# Interface mutations in a minibinder designed against a bacterial DUF1018 domain-containing protein

The starting design was a 74-residue minibinder, modelled with its second and third helices against a mostly helical site on a bacterial DUF1018 domain-containing protein. All structures and binding outcomes were computational estimates, and none was measured.

Target sequence: MTVKQKAYKKSLIQQVHVSQKYQEYYKENKEDYRSKLQEHFGESSSKDMNIEQLLVLEKWLNYDLPDLPIIKDRSKDATEAQITLIHQLWDRYAKDTSQKALRAFIAKITKNTYLHLDKLSKADATKCILALKNTLKEL

Starting binder sequence: QDLSREELEERLSAFRRALRAILANVDDESEEDEDAVFGPFARVSISFYHYMSSLNPIYGDFVTRVILEVLDED

A model of the two together, with the target as the first chain:
């Protein structure tokens, strides 16, 4: 994130905190606020949100929408190609191809627990692919 | 209220120019701080975002892209 983007984001967060719904309710109900951010944006704090998410949140907090849309930052998520490759390599490597066994392998390699593979980060997906390719070389 | 492609591009171009002008109007001889530049930038961009996204939610995505484009320029 560039210096200009950080400065703009700071200004945008200030606008979130002076918004109508924040001042009337969420300022005094932080647990509900954090739950709302987690449900719709996958973040527990506005400081961790991207500019797209903050613009949507700021608008919603200023009266416009009865419903807040779900917008997750997918730029860090594994690509469909990476997910497909993990499944293909797993089918070639594993004696037990169950989803339970795959999730255990991913947890071992990445040190993170994932319920669904489409929630893998790009970085963790890369780690899994490399580990699987190295294992296949030794077979 | 759908805009024609031509009307949409015209409004986005005008918006892009307005944001660039805000960044360019900083007096190099003054000790203006970050808030003096990005306060007006935020107010203009938020106002335009509200307006365009109220016409059509997809226009909000285009506005966001212009904001990020201008913020990534040298």
């Amino acid at each position: 994130m560039t210096v200009k983007q950080k400065a703009y984001k700071k200004s945008l967060i200030q606008q979130v905190h002076v918004s109508q719904k924040y001042q009337e309710y969420y300022k005094e109900n932080k647990e509900d606020y954090r739950s709302k951010l987690q449900e719709h944006f996958g973040e527990s704090s506005s400081k961790d949100m991207n500019i797209e998410q903050l613009l949507v949140l700021e608008k919603w907090l200023n009266y416009d929408l009865p419903d807040l849309p779900i917008i997750k930052d997918r730029s860090k998520d594994a690509t469909e190609a990476q997910i497909t490759l993990i499944h293909q390599l797993w089918d070639r490597y594993a004696k037990d191809t169950s989803q339970k066994a795959l999730r255990a392998f991913i947890a071992k390699i990445t040190k993170n627990t994932y319920l669904h593979l489409d929630k893998l980060s790009k970085a963790d997906a890369t780690k899994c692919i490399l580990a699987l390719k190295n294992t296949l070389k030794e077979l | 209220q759908d805009l024609s492609r031509e009307e949409l591009e015209e409004r986005l171009s005008a918006f892009r120019r307005a944001l660039r002008a805000i960044l360019a109007n900083v007096d190099d001889e003054s000790e203006e701080d970050e808030d003096a530049v990005f306060g007006p930038f935020a107010r203009v961009s938020i106002s335009f975002y509200h307006y365009m996204s109220s016409l059509n939610p997809i226009y909000g995505d285009f506005v966001t892209r212009v904001i990020l484009e201008v913020l990534d320029e040298d």

Binder residues Phe38, Phe41, Ala42, Ser45, Ile67 and Leu71 surrounded the target's Tyr8, with Ser45 also hydrogen bonding to it. The binder's Tyr49 lay against target Leu55 and Lys59, while its Ser53 and Ser54 formed hydrogen bonds with that lysine. Each variant was compared with the parent sequence, meaning the most favorable design up to that point.

## Phe38→Tyr and Ser53→Thr

With Phe38→Tyr and Ser53→Thr, modelled binding held steady, and the parent sequence was kept. Tyr38 preserved the ring's contacts with target Lys4, Ala7 and Tyr8 and added a backbone-mediated hydrogen bond with target Ser11. Thr53 still bonded to target Lys59, although binder Ser54 no longer did. Both mutations conserved the original chemistry, which may explain their tolerance.

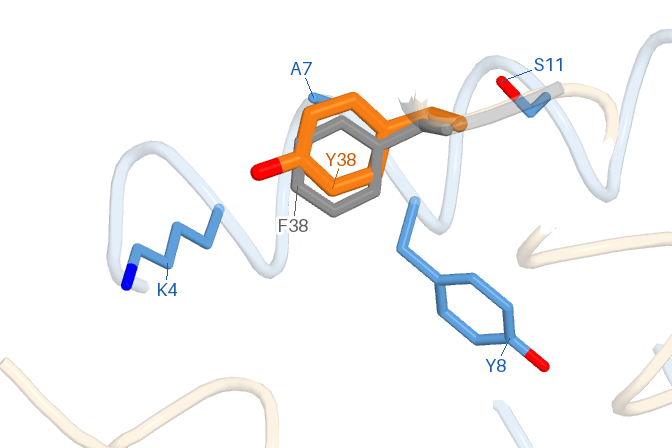
Phe38→Tyr is shown beside target Lys4, Ala7, Tyr8 and Ser11, with the old side chain gray, the new one orange and target residues blue. In every panel, a dashed line is a polar contact in that particular model; the description keeps to bonds found in a majority of the models.

## Tyr49→Trp and Ser53→Thr

Predicted affinity decreased sharply following Tyr49→Trp and Ser53→Thr, and the binder could not be placed reliably. Because Thr53 had been tolerated in the preceding variant, Trp49 was the likelier cause. Its larger ring system may not have fitted where tyrosine met target Leu55 and Lys59.

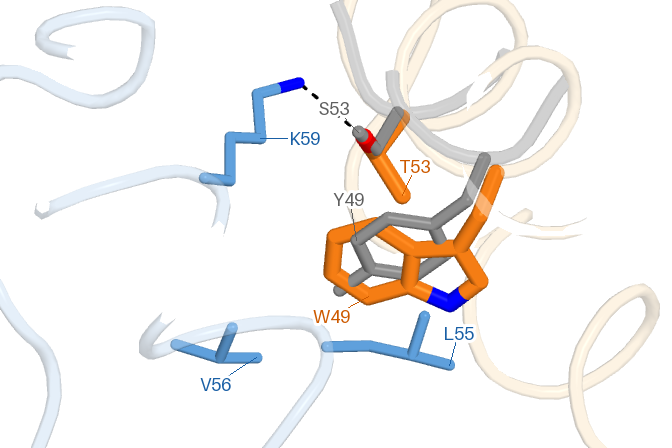
Tyr49→Trp and Ser53→Thr are shown with target Leu55, Val56 and Lys59.

## Asp35→Trp, His50→Glu and Thr64→Arg

By the model's reckoning, the variant with Asp35→Trp, His50→Glu and Thr64→Arg was a much weaker binder than the parent sequence. No dependable complex emerged. His50 had hydrogen bonded to target Glu58, which a glutamate could repel. Arg64 also put a long, charged side chain where threonine had touched target Glu52 and Leu55, and Trp35 added bulk near target Lys10.

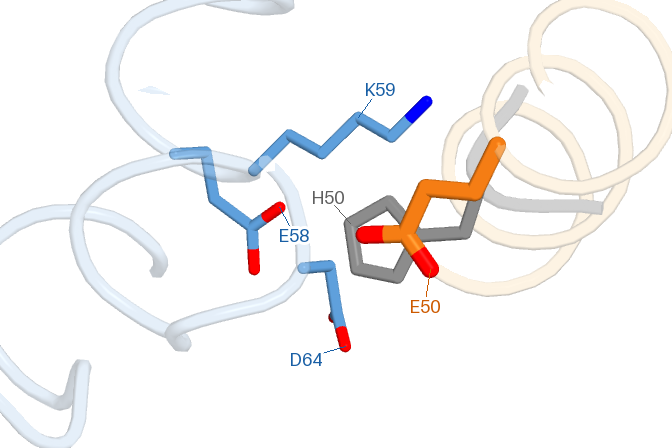
His50→Glu is shown with target Glu58, Lys59 and Asp64.

## Leu71→Val and Glu73→Pro

Leu71→Val with Glu73→Pro caused a large drop in modelled binding and left the binder's position uncertain. Leu71 had reached target Lys4, Gln5 and Tyr8, a span that the shorter valine might not cover. Proline could also have disturbed the backbone-mediated hydrogen bond between binder Glu73 and target Lys4.

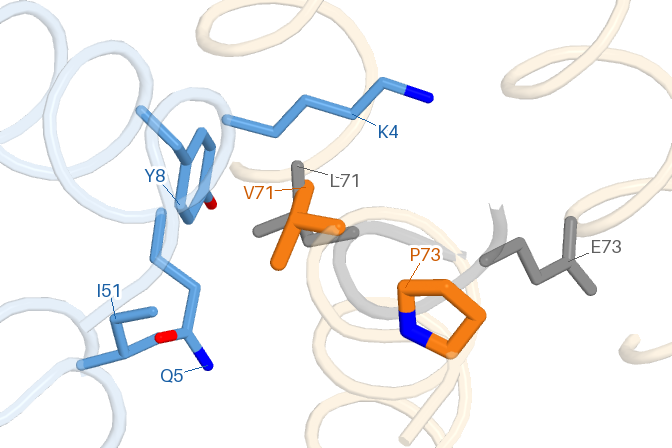
Leu71→Val and Glu73→Pro are shown with target Lys4, Gln5, Tyr8 and Ile51.

## Ala42→Pro, Leu68→Met and Leu71→Ile

Computed affinity fell steeply after Ala42→Pro, Leu68→Met and Leu71→Ile, with no credible docked arrangement. Proline lacks a backbone amide hydrogen and may have distorted the second helix where Ala42 met target Tyr8. The other mutations kept hydrophobic character but reshaped side chains that had faced target Ile51 and Tyr8.

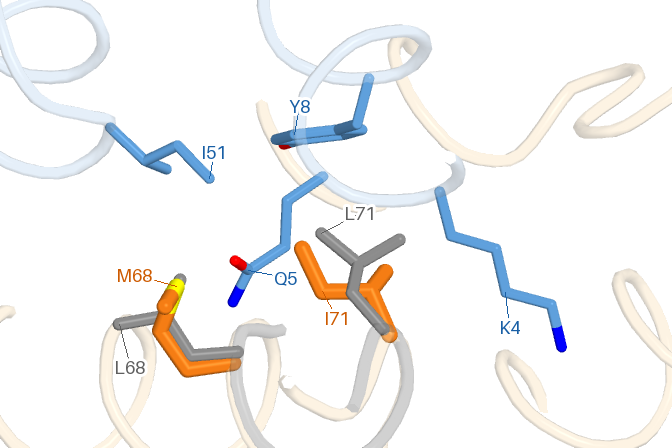
Leu71→Ile and Leu68→Met are shown with target Lys4, Gln5, Tyr8 and Ile51.

## Ser4→Thr, Phe38→Tyr and Ser54→Asp

The variant carrying Ser4→Thr, Phe38→Tyr and Ser54→Asp was predicted to be a stronger binder and became the parent sequence. Asp54 replaced a neutral hydrogen bond to target Lys59 with a salt bridge. Tyr38 again bonded with target Ser11, binder Ile46 gained contact with target Glu58, and Thr4 made no persistent target contact. Since Tyr38 had brought no gain alongside Thr53, the charge pair was a plausible explanation, although it was not tested alone.

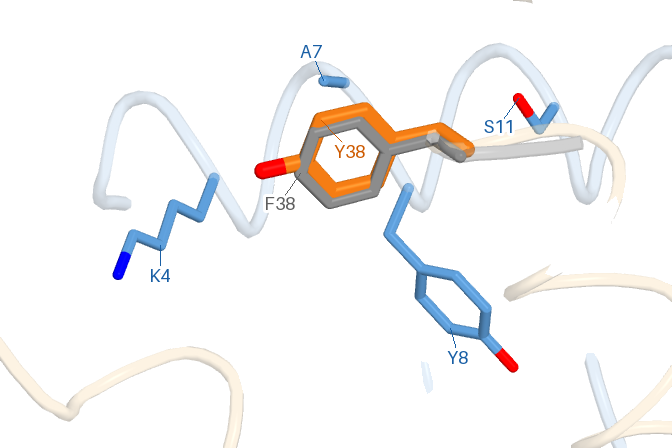
Phe38→Tyr is shown with target Lys4, Ala7, Tyr8 and Ser11.

## Tyr38→Leu, Ser45→Thr and Glu73→Asp

Modelled binding dropped with Tyr38→Leu, Ser45→Thr and Glu73→Asp. Leu38 retained target Ala7 but lost Lys4, Tyr8 and Ser11, suggesting that a ring covered this surface better. Asp73 only grazed target Lys4, whereas Thr45 preserved serine's interactions with target Tyr8.

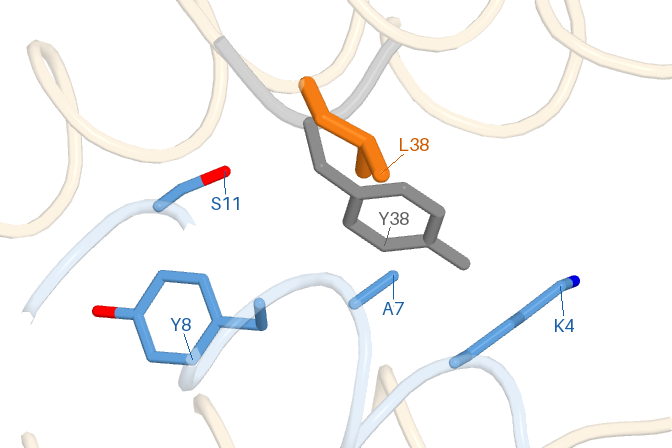
Tyr38→Leu is shown with target Lys4, Ala7, Tyr8 and Ser11.

## Tyr49→Phe and Leu71→Phe

Relative to the parent sequence, predicted affinity decreased greatly following Tyr49→Phe and Leu71→Phe. Both phenylalanines kept their predecessors' contacts, and Phe49 also reached target Val56. However, binder Thr64 and Leu68 lost contact with target Leu55 and Ile51, respectively, and binder Glu34 lost a salt bridge with target Lys10. The bulkier Phe71 may have displaced the third helix, but a cost from removing the Tyr49 hydroxyl could not be excluded.

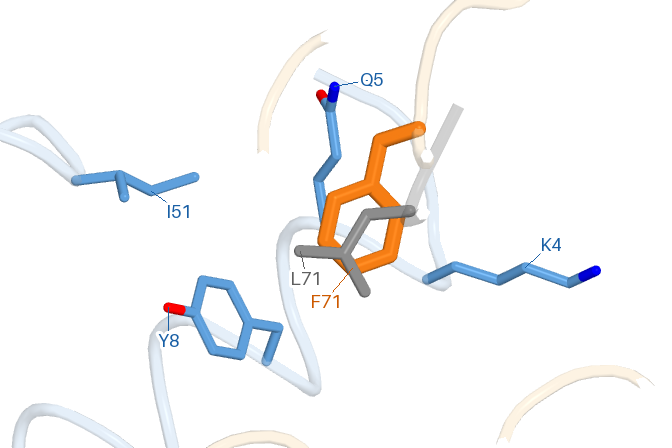
Leu71→Phe is shown with target Lys4, Gln5, Tyr8 and Ile51.

## Asn25→Gly, Thr64→Val and Leu68→Phe

The model rated the variant with Asn25→Gly, Thr64→Val and Leu68→Phe a far weaker binder and gave it no trustworthy placement. Valine was close to threonine in size, whereas Phe68 may have crowded target Ile51. Asn25 had no lasting target contact, but glycine could have destabilized the binder's first helix.

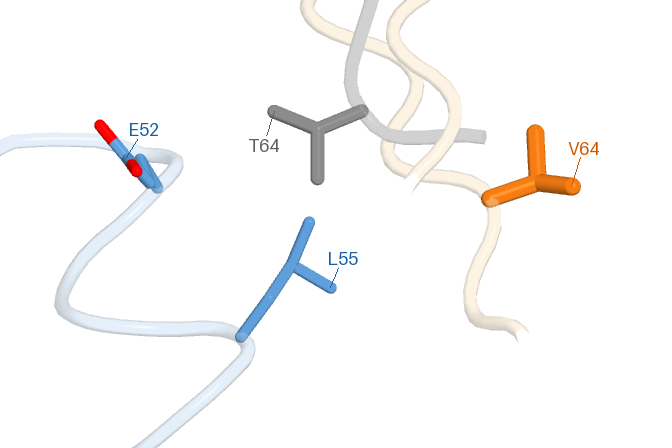
Thr64→Val is shown with target Glu52 and Leu55, with the variant superimposed on the parent's pose.

## Glu34→Tyr, Tyr49→Met and Leu68→Val

Glu34→Tyr, Tyr49→Met and Leu68→Val together lowered modelled binding substantially. Met49 still touched target Leu55 and Lys59, but Val68 met target Glu52 instead of Ile51, exchanging a hydrophobic partner for a charged one. Tyr34 moved from target Ala7 and Lys10 to Val3, and binder Ser45 lost its packing against target Tyr8. New polar contacts with target Lys10 and Tyr63 apparently did not compensate.

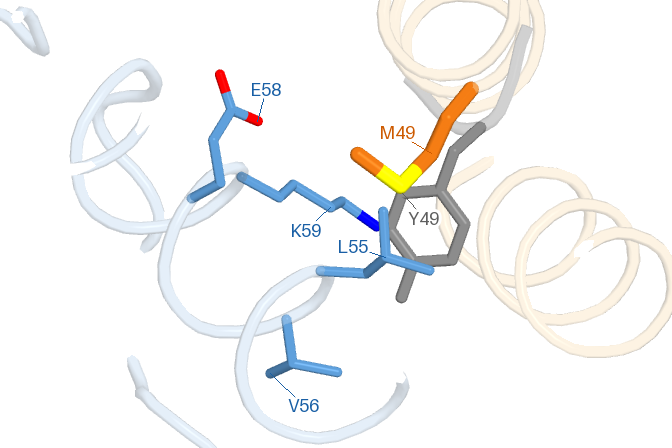
Tyr49→Met is shown with target Leu55, Val56, Glu58 and Lys59.

## Tyr49→Leu and Glu73→Gln

Computed affinity decreased markedly following Tyr49→Leu and Glu73→Gln, and the binding mode became unclear. Leucine lacked tyrosine's reach and hydroxyl at target Leu55 and Lys59, while glutamine removed a negative charge near target Lys4. Either could have contributed, although every Tyr49 replacement to this point had accompanied a large loss.

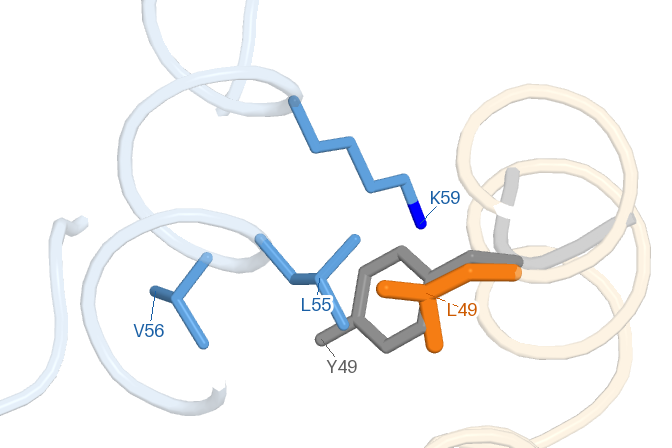
Tyr49→Leu is shown with target Leu55, Val56 and Lys59, with the variant superimposed on the parent's pose.

## Ser53→Asp, Asp54→Tyr and Asp72→Asn

According to the model, the variant with Ser53→Asp, Asp54→Tyr and Asp72→Asn bound far more weakly than the parent sequence. Asp53 took over the salt bridge with target Lys59, Tyr54 found no stable partner, and Asn72 kept the hydrogen bond to target Gln5. The binder also shifted on the target, suggesting that the acid's location mattered as well as its charge.

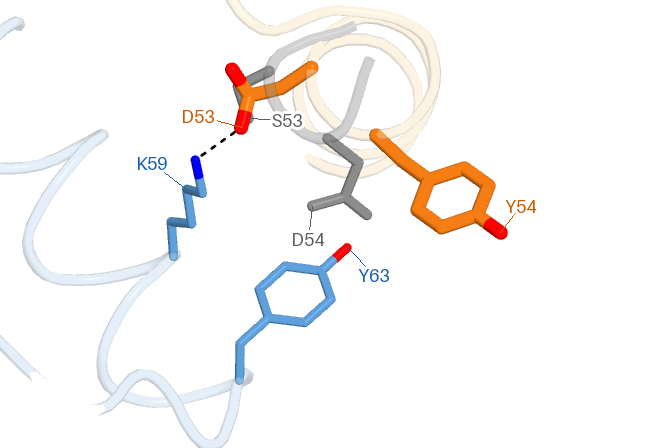
Ser53→Asp and Asp54→Tyr are shown with target Lys59 and Tyr63.

## Ser45→Ala and Ile46→Arg

With Ser45→Ala and Ile46→Arg, predicted binding dropped sharply. Ala45 still touched target Tyr8 but had no hydroxyl to bond with it. Arg46 gained a salt bridge with target Glu58 while giving up the hydrophobic contact with target Leu12. The hydrogen bonds from binder Tyr38 and Asp72 also disappeared, and these losses apparently outweighed the new polar contacts.

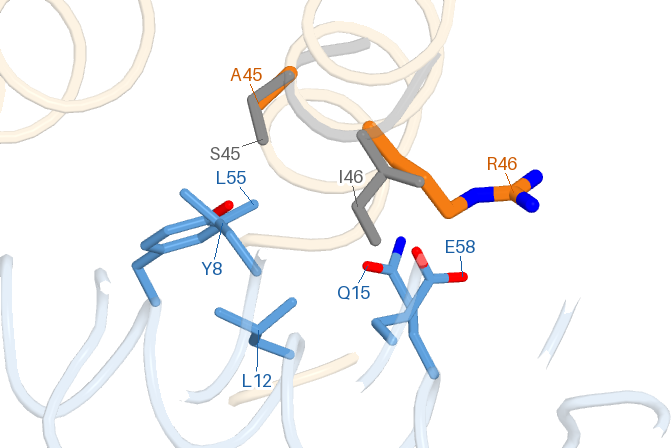
Ile46→Arg and Ser45→Ala are shown with target Tyr8, Leu12, Gln15, Leu55 and Glu58.

## Glu34→Lys and Gly39→Ala

Predicted affinity increased following Glu34→Lys and Gly39→Ala, and this variant became the parent sequence. Lys34 gave up the contact with target Ala7 and the salt bridge with target Lys10, and only brushed target Val3. Ala39, like glycine, scarcely reached target Ser11, while binder His50 traded target Tyr63 for Asp64. These contacts did not readily explain the gain. Alanine may have stabilized the second helix, but the mutations were not separated.

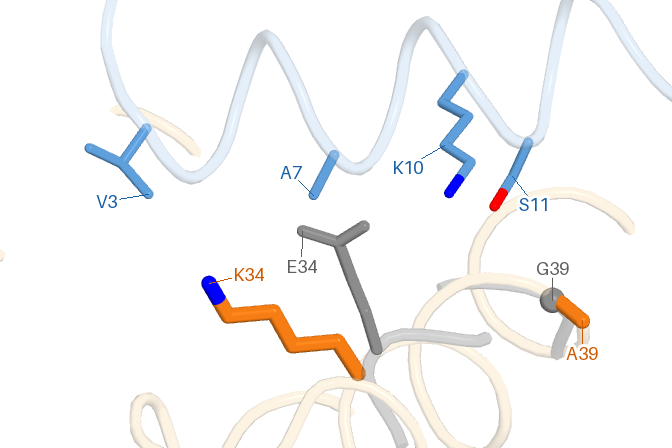
Glu34→Lys and Gly39→Ala are shown with target Val3, Ala7, Lys10 and Ser11.

## Ala18→Glu, Ser45→Thr and Thr64→Val

By the model's estimate, the variant with Ala18→Glu, Ser45→Thr and Thr64→Val was about as good a binder as the parent sequence, which was retained. Thr45 kept the hydrogen bond to target Tyr8, Val64 stayed against target Glu52, and Glu18 lay outside the interface. This tolerance suggested that the earlier losses involving Thr45 or Val64 arose from their accompanying mutations.

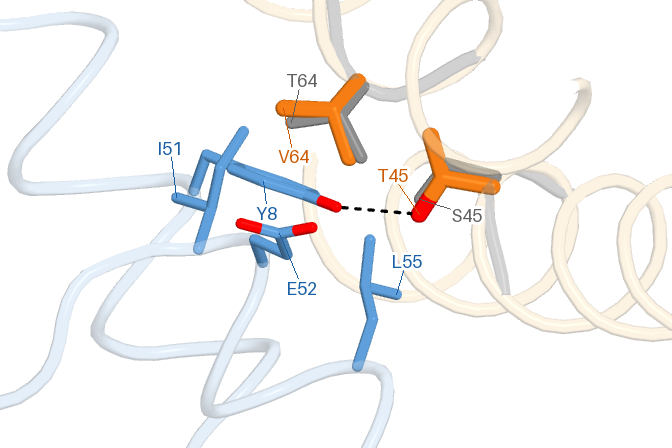
Ser45→Thr and Thr64→Val are shown with target Tyr8, Ile51, Glu52 and Leu55, with the parent superimposed on the variant's pose.

## Tyr38→Val, Tyr49→Asp and Leu71→Asn

Modelled binding fell steeply with Tyr38→Val, Tyr49→Asp and Leu71→Asn, and no convincing complex was obtained. Val38 and Asn71 reduced the hydrophobic surface available to target Tyr8, while Asp49 replaced a ring with a charge beside target Leu55. The combination probably weakened both main contact patches.

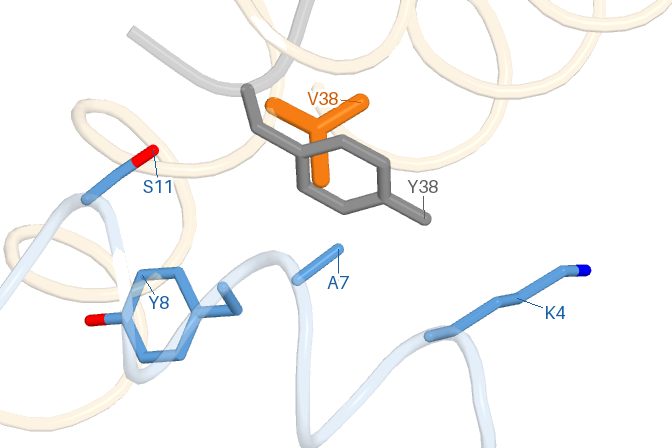
Tyr38→Val is shown with target Lys4, Ala7, Tyr8 and Ser11, with the variant superimposed on the parent's pose.

## Final design and the target's preferences

The best design carried Ser4→Thr, Glu34→Lys, Phe38→Tyr, Gly39→Ala and Ser54→Asp. It was predicted to bind far better than the starting design, with a confidently modelled interface.

Final binder sequence: QDLTREELEERLSAFRRALRAILANVDDESEEDKDAVYAPFARVSISFYHYMSDLNPIYGDFVTRVILEVLDED

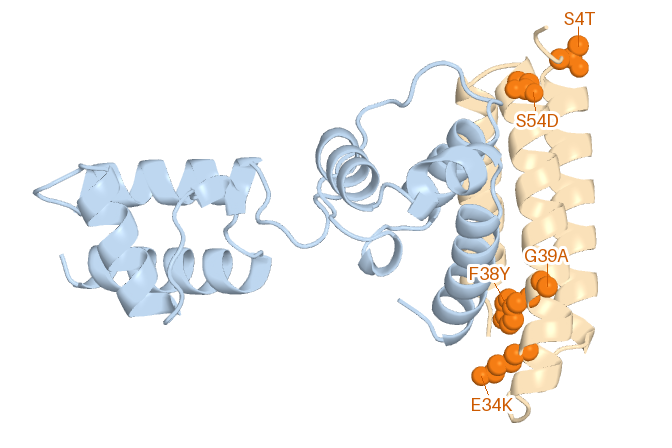
The final complex is shown with the target pale blue, the binder pale orange and side chains that differ from the start as orange spheres.

The predictions favored close enclosure of target Tyr8 by an aromatic ring at binder position 38, a small hydroxyl-bearing residue at 45 and leucine at 71, supported by Phe41, Ala42 and Ile67. They also favored retaining binder Ile46 against target Leu12, Leu68 against target Ile51, and Tyr49 across target Leu55 and Lys59. Among polar contacts, the preferred arrangement paired binder Asp54 with target Lys59, His50 with target Glu58 and Asp64, and Glu73 with target Lys4. Binder position 64 accepted threonine or valine, and the salt bridge from position 34 proved dispensable.

Because mutations were always combined, these assignments remained inferences. The predictions argued against proline within the second helix and against trading hydrophobic contacts for charged ones. Above all, they disfavored replacing Tyr49, Leu68 or Leu71, since every variant that did so lost heavily, even when the new side chain was chemically similar.